A lysine projects from a helix of the RxLR effector protein of Peronospora belbahrii, offering a binder both a positive charge and a long hydrocarbon stem to lean against. This effector is the target, and the binder is a nanobody that sits over the lysine and its neighbours. Every structure and every effect on binding described here is computed, and none has been measured.

Target sequence, possibly a single domain of the protein: MDKMKKATEKLKEFGLEKIKIVDTLFKNQLFEKYESYMRSAFGSKSDMVIIKMLEDNLGDTIVAKQIAAGDELMAEWRTKQFKLWLIEGKQPDDVKSKSKTNAADELLKQVWRTYEIFHGKRKVT

Starting nanobody: QVQLQESGGGLVQAGGSLRLSCAASGSLRSDDFVGWYRQAPGKQREFVAISAYGLTRYAGSVKGRFTISRDNAKNTVYLQMNSLEPEDTAVYYCNVEAGGTDYWGQGTQVTVSA

Co-folded model of the target and the binder:
């Protein structure tokens, strides 16, 4: 079985694709088990694949808000997600547009502003 | 602190190929950004290719012709440049982002003649 297919099956086995309450996903004990499985299966690529799996099943906005709602320990996850976004060609304006659809969503505004700074430092047009 | 040294530039006829190398003085992690940028005379430095986690992204003007790769055992980043055009003439710079810090090489000249 393809490693990516097994990664998806494991995510769903642990119910992690259904977690939408802010600041709960990365604190879930089953997430720690998922992370351990993914480290064993993907080695140094595991964090990137975890982010891709979470985004594919929850949406990039939900994952970004989970990370933004966390404490300073989530800064590494934020940087990894922003690296992935930059590689995939996501623009700050794509995130800004989503924050305007929900003007009361302060976490999404924080995500947009932080990504704008990160993106600007890389000089990718 | 990482020091980068590019090599492999030179003069090539249009349609030809070159392979650029970028040797890093320190260990490259698979999750470090590696990339290539270029600067033609009188222009701003522009993005060519970046890679992290085994994923790659290319500028539209080079997609399908250029391939970024890396050999972590040798701490070296490569740019394979095929089907070169005169518009590819520039100084090519290697970039590594590690731990939030950007490192740049001194550049290698690529000149593509008609």
């Amino acid at each position: 079985m393809d490693k990516m297919k097994k990664a998806t099956e494991k995510l769903k086995e642990f119910g992690l694709e259904k977690i939408k309450i802010v600041d709960t996903l990365f604190k879930n004990q089953l997430f720690e088990k998922y992370e351990s499985y993914m480290r064993s299966a993907f080695g140094s690529k595991s964090d990137m694949v975890i982010i891709k799996m979470l985004e594919d099943n929850l949406g990039d906005t939900i994952v970004a808000k989970q990370i933004a709602a966390g404490d300073e320990l989530m800064a590494e996850w934020r940087t990894k997600q922003f690296k992935l976004w930059l590689i995939e060609g996501k623009q700050p304006d794509d995130v800004k547009s989503k924050s305007k659809t929900n003007a009361a969503d302060e976490l999404l505004k924080q995500v947009w502003r932080t990504y704008e700074i990160f993106h600007g430092k890389r000089k990718v047009t | 602190q990482v020091q980068l040294q590019e090599s492999g530039g030179g003069l090539v006829q249009a349609g030809g190929s070159l392979r650029l190398s970028c040797a890093a003085s320190g260990s490259l992690r698979s999750d470090d950004f590696v990339g290539w940028y270029r600067q033609a005379p009188g222009k701003q430095r522009e993005f060519v290719a970046i890679s992290a986690y085994g994923l790659t992204r290319y500028a539209g003007s080079v997609k399908g012709r250029f391939t970024i790769s890396r050999d972590n055992a040798k701490n070296t980043v490569y740019l394979q440049m095929n089907s070169l055009e005169p518009e590819d003439t520039a100084v090519y710079y290697c970039n590594v982002e590690a731990g939030g810090t950007d490192y740049w090489g001194q550049g290698t000249q690529v000149t593509v003649s008609a």

Residues are numbered sequentially along each chain, with no antibody numbering scheme. The lysine is the target's K83. Around it lie the hydrophobic M48, L84, L86 and I87, and toward the end of the target chain come R122 and V124. Each variant is compared with the baseline, the best design so far, which at first is the starting nanobody. All changes are made in the binder.

The first variant combines L55→Y in CDR2 with E97→D in CDR3. L55 rests against the target's I87, while E97 forms salt bridges with the target's K83 and R122. Predicted affinity falls, and the baseline stays. The variant has no reliable placement on the target, so its contacts cannot be read. The tyrosine may be too bulky, or the aspartate too short, but the two effects cannot be separated.

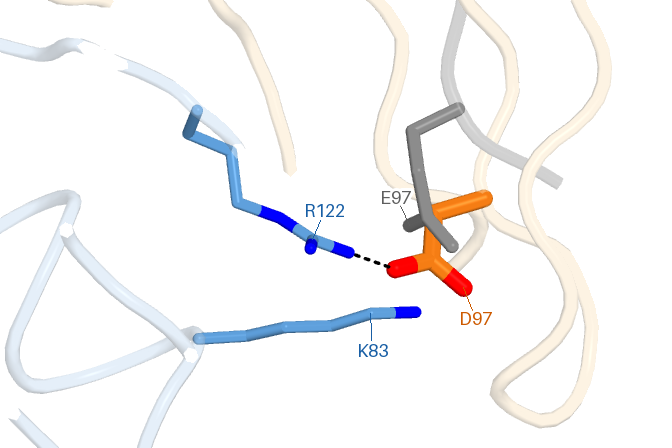
E97→D beside the target's K83 and R122, with the old side chain in gray, the new one in orange and target residues in blue. Each close-up shows one of several predicted models, with close polar atoms joined by dashes; the text goes by what most predictions agree on, which may be fewer bonds.

R57→N alters a CDR2 arginine that lies against the target's V124. Here predicted affinity falls, and the change is dropped. The position of the binder again becomes uncertain. Asparagine is shorter and uncharged, so it may lack the reach that arginine has at this edge of the site.

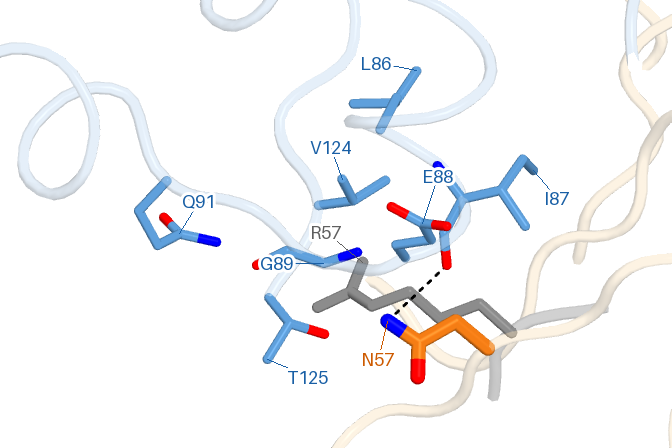
R57→N near the target's I87, G89, V124 and T125.

R57→V puts a small hydrophobic side chain in place of the same arginine next to V124. The result is a fall in predicted affinity, so R57 stays. No dependable bound arrangement emerges. With a polar and a nonpolar replacement both losing ground, the likely need is for arginine's length, its charged tip, or both.

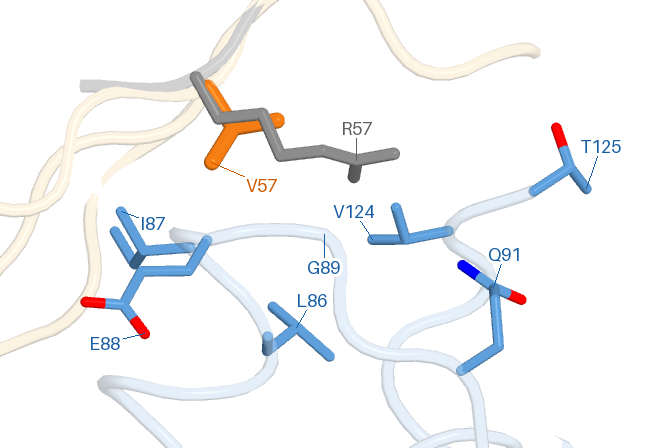
R57→V, laid onto the baseline's pose, near the target's I87, G89, V124 and T125.

E97→Q changes only the glutamate that pairs with K83 and R122. Predicted affinity falls and the variant is set aside. Its binding geometry is too uncertain to interpret. Glutamine keeps the length but cannot form salt bridges, which may matter in this particular baseline, although there are no contacts to confirm it.

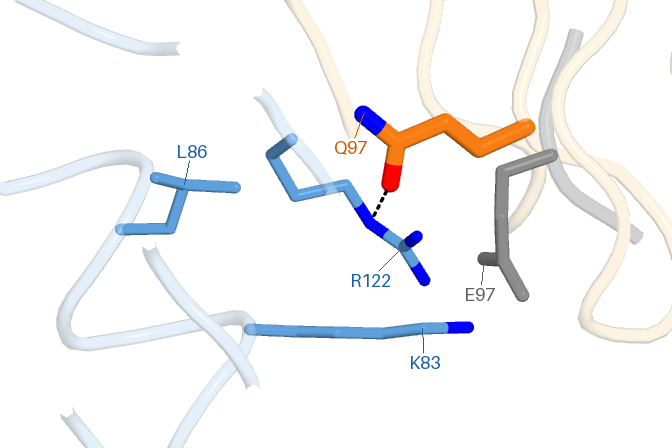
E97→Q with the target's K83, L86 and R122.

Y53→F removes the hydroxyl from a CDR2 tyrosine that touches the target's M48. Predicted affinity rises, and this variant becomes the baseline. The phenylalanine keeps M48 and also meets K80, K83 and L84, while the binder's N95 gains a hydrogen bond to R122. Lysine stems can line a hydrophobic patch much as leucine and methionine do, and the ring probably settles among them more easily without a polar group to accommodate.

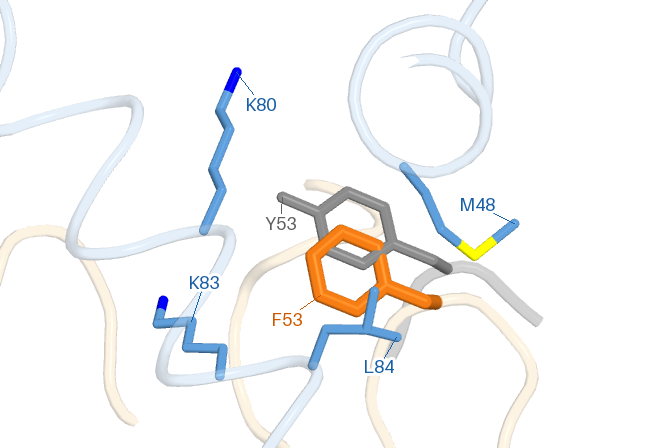
Y53→F among the target's M48, K80, K83 and L84.

F33→L shrinks a CDR1 side chain that, in the current baseline, contacts the target's K83, L86, F118 and R122. Predicted affinity rises sharply, and L33 is carried forward. The leucine itself touches only K83 and R122, but its surroundings shift. The binder's Y37 trades a backbone hydrogen bond for close packing with R122, I50 reaches V124, R57 hydrogen bonds to the backbone of I87, and N95 loses its bond to R122. A plausible reading is that the smaller side chain lets the whole binding face seat better. A residue can touch less of the target and still improve the design.

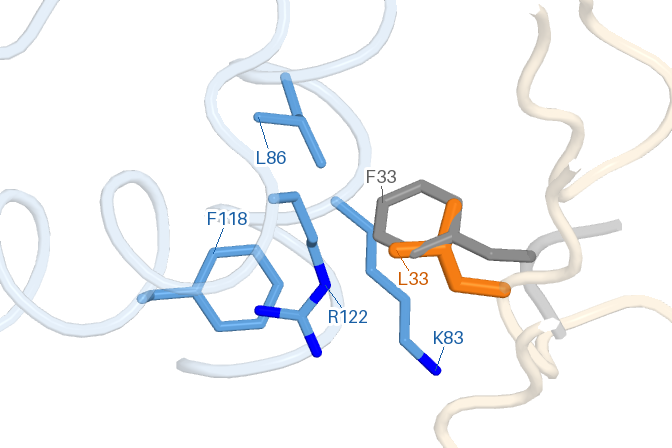
F33→L with the target's K83, L86, F118 and R122.

A52→K replaces a CDR2 alanine that only grazes the target's I87. Predicted affinity falls steeply, and the baseline keeps its alanine. The complex can no longer be modelled with confidence. A long cationic side chain may be crowded here, or repelled by the target's nearby K80 and K83.

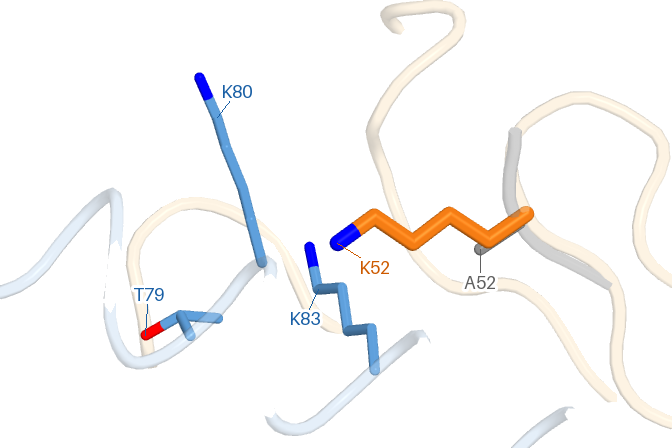
A52→K, laid onto the baseline's pose, near the target's T79, K80 and K83.

S30→L enlarges a CDR1 serine that now makes only light contact with the target's S44. Predicted affinity is essentially unchanged, so the change is not kept. The leucine does lie against S44 and K45, but these contacts are probably too exposed at the rim to add much.

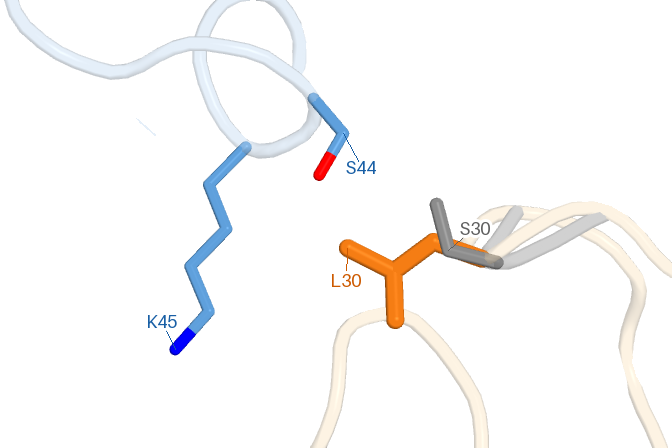
S30→L beside the target's S44 and K45.

The next variant pairs D32→N in CDR1 with F53→W in CDR2. D32 just brushes K83, and F53 now sits against M48, K80 and L84. Together the changes make predicted affinity rise, and both enter the baseline. N32 remains marginal, whereas W53 spreads across the target's K45, M48, K80, K83 and L84. L33 shifts from R122 to I87 and E97 leans on K83, while D31 loses a salt bridge with K80 and R57 loses its bond to the I87 backbone. The broader ring is an appealing explanation, but removing the charge at position 32 could also contribute, and neither change is tested alone.

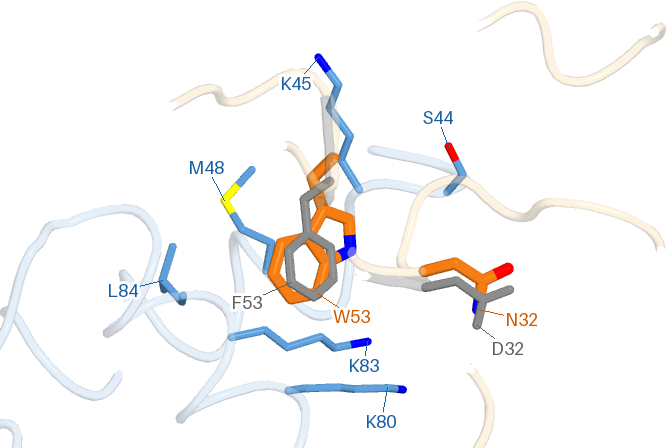
F53→W and D32→N, with the target's K45, M48, K80, K83 and L84.

S30→T adds a methyl group to the serine at the fringe of S44. Predicted affinity holds level, and S30 remains. The threonine hydrogen bonds to S44, but a bond at the rim probably just replaces one with water. Neither polar nor hydrophobic contact has paid off at this position.

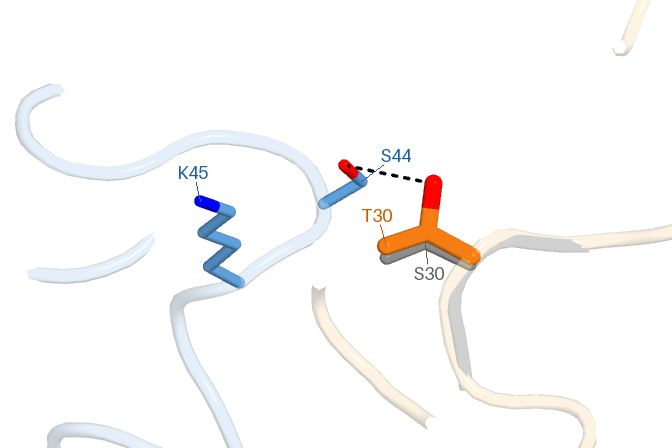
S30→T next to the target's S44 and K45.

E97→Y swaps in an aromatic ring for the glutamate, which in this baseline lies along K83 and forms a salt bridge with it. There is no clear change in predicted affinity, and E97 is retained. The tyrosine gives up K83 and rests against the target's F118 and R122. That packing may make up for the lost ion pair, as the smaller glutamine perhaps could not, though glutamine was tried in a different baseline. A negative charge here is evidently not a strict requirement.

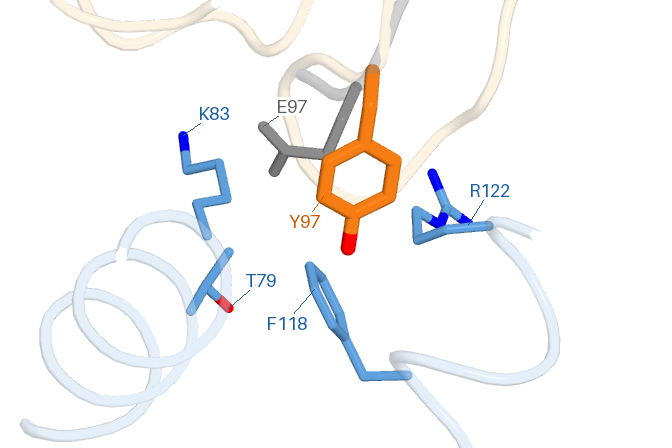
E97→Y among the target's T79, K83, F118 and R122.

S51→A takes the hydroxyl off a CDR2 serine that scarcely reaches I87. Predicted affinity stays about the same, as does the baseline. The alanine is just as remote from the target, which suggests that the hydroxyl contributes little to the interface.

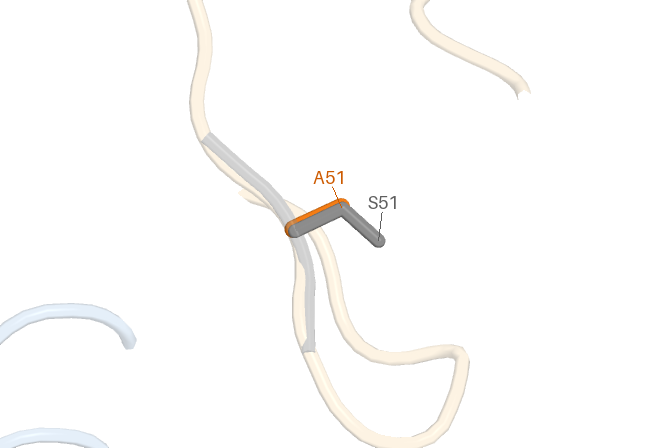
S51→A, with no target residue close enough to be drawn.

L33→F is now combined with D102→Q in CDR3. L33 contacts K83 and I87, and D102 forms a salt bridge with R122. A large fall in predicted affinity follows, and neither change is kept. F33 adds contacts with F118 and R122, while Q102 makes a hydrogen bond to the backbone of the target's K121 in place of the salt bridge. R57 gains V124 and E97 pairs with R122, but Y37 leaves R122 and I50 leaves both I87 and V124. This partly reverses the shift seen with F33→L and fits the idea that the ring unseats its neighbours, although the lost charge may share the responsibility.

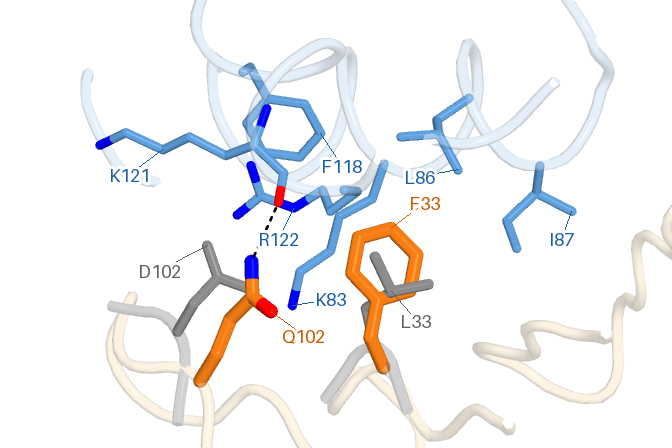
L33→F and D102→Q, with the target's K83, I87, F118, K121 and R122.

Another variant joins L33→F with W53→Y, restoring the starting residues at both positions. Beforehand, L33 touches K83 and I87, and W53 covers the patch around M48 and L84. Predicted affinity falls a long way, leaving the baseline in place. Y53 retains only M48, and F33 meets K83, L86, F118 and R122. Y37 again loses its packing with R122 and E97 no longer leans on K83, while R57 and N95 pick up contacts. The earlier single changes suggest that both reversions are costly, but their shares are unknown.

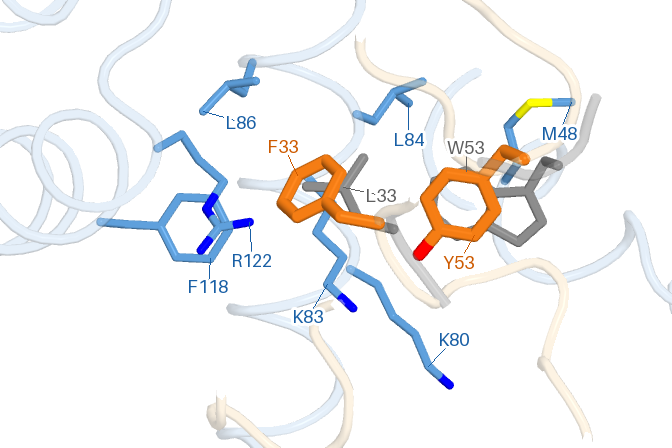
W53→Y and L33→F, with the target's M48, K80, K83, L84, L86, F118 and R122.

D31→H in CDR1 comes together with I50→K in CDR2. D31 makes a backbone hydrogen bond with K83, and I50 lies against the target's L86, I87 and V124. With this pair, predicted affinity falls heavily, and both changes are discarded. H31 preserves the backbone bond and W53 gains contact with the target's D47, but K50 keeps only V124. Putting a charge against L86 and I87 is the likelier cause, although losing an acid near the target's lysines could also hurt.

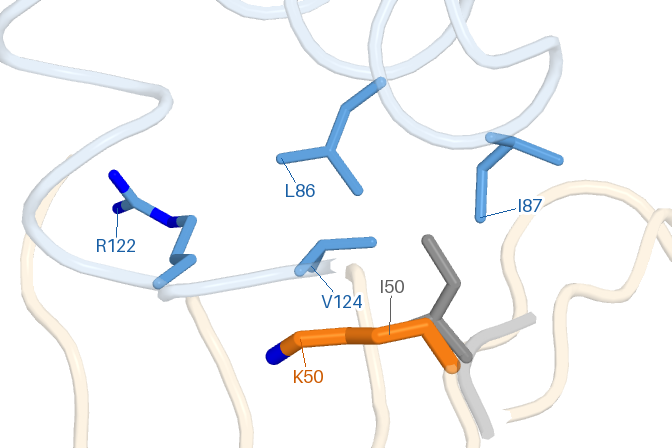
I50→K beside the target's L86, I87, R122 and V124.

G100→K adds a side chain to a CDR3 glycine that has no consistent contact with the target. Predicted affinity neither rises nor falls appreciably, so G100 stays. The lysine forms a salt bridge with the target's E72, and R57 gains contact with V124. An exposed ion pair probably earns little once the cost of displacing water and ordering a flexible side chain is paid.

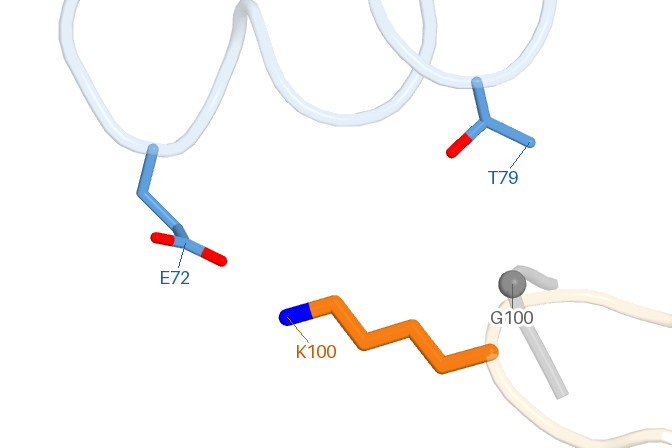
G100→K near the target's E72 and T79.

The best design overall is the baseline reached with D32→N and F53→W. It differs from the start by D32→N, F33→L and Y53→W, its predicted affinity is far higher, and its interface is modelled with confidence.

Final nanobody: QVQLQESGGGLVQAGGSLRLSCAASGSLRSDNLVGWYRQAPGKQREFVAISAWGLTRYAGSVKGRFTISRDNAKNTVYLQMNSLEPEDTAVYYCNVEAGGTDYWGQGTQVTVSA

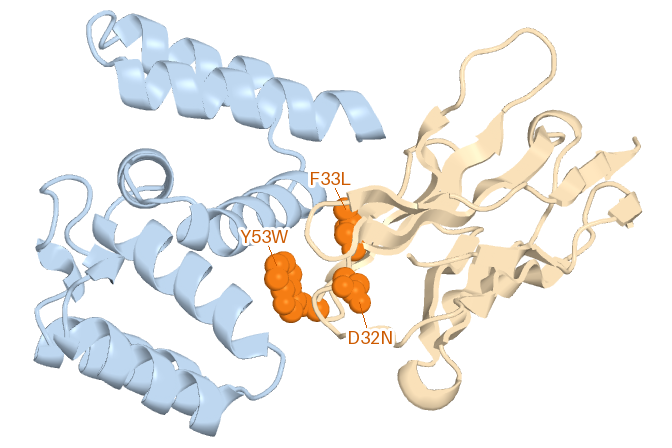
The whole final complex, with the target in pale blue, the binder in pale orange and the side chains that differ from the start as orange spheres.

For this target, the predictions favor a binder that fits closely around K83 and its hydrophobic neighbours. Position 53 suits an aromatic ring without a hydroxyl, lying over the target's M48, L84 and the adjoining lysine stems. Phenylalanine improves on tyrosine, and the best design has tryptophan, alongside N32. Position 33 suits leucine against K83 and I87, apparently leaving room for Y37 to meet R122 and for the hydrophobic I50 to span L86, I87 and V124. The binder's L55 covers M48 and I87, F47 covers V124, and the long R57 reaches I87, G89 and the backbone of T125. D31 makes a backbone hydrogen bond with K83, while the acidic E97 and D102 pair with K83 and R122 respectively, though tyrosine serves about as well at 97.

The predictions argue against phenylalanine at 33, short neutral residues at 57, lysine at 52 and probably at 50, and glutamine at 97, at least in the starting design. Changes at the outlying positions 30, 51 and 100 make little difference even when they add a contact, so the fit at the centre of the site deserves attention first.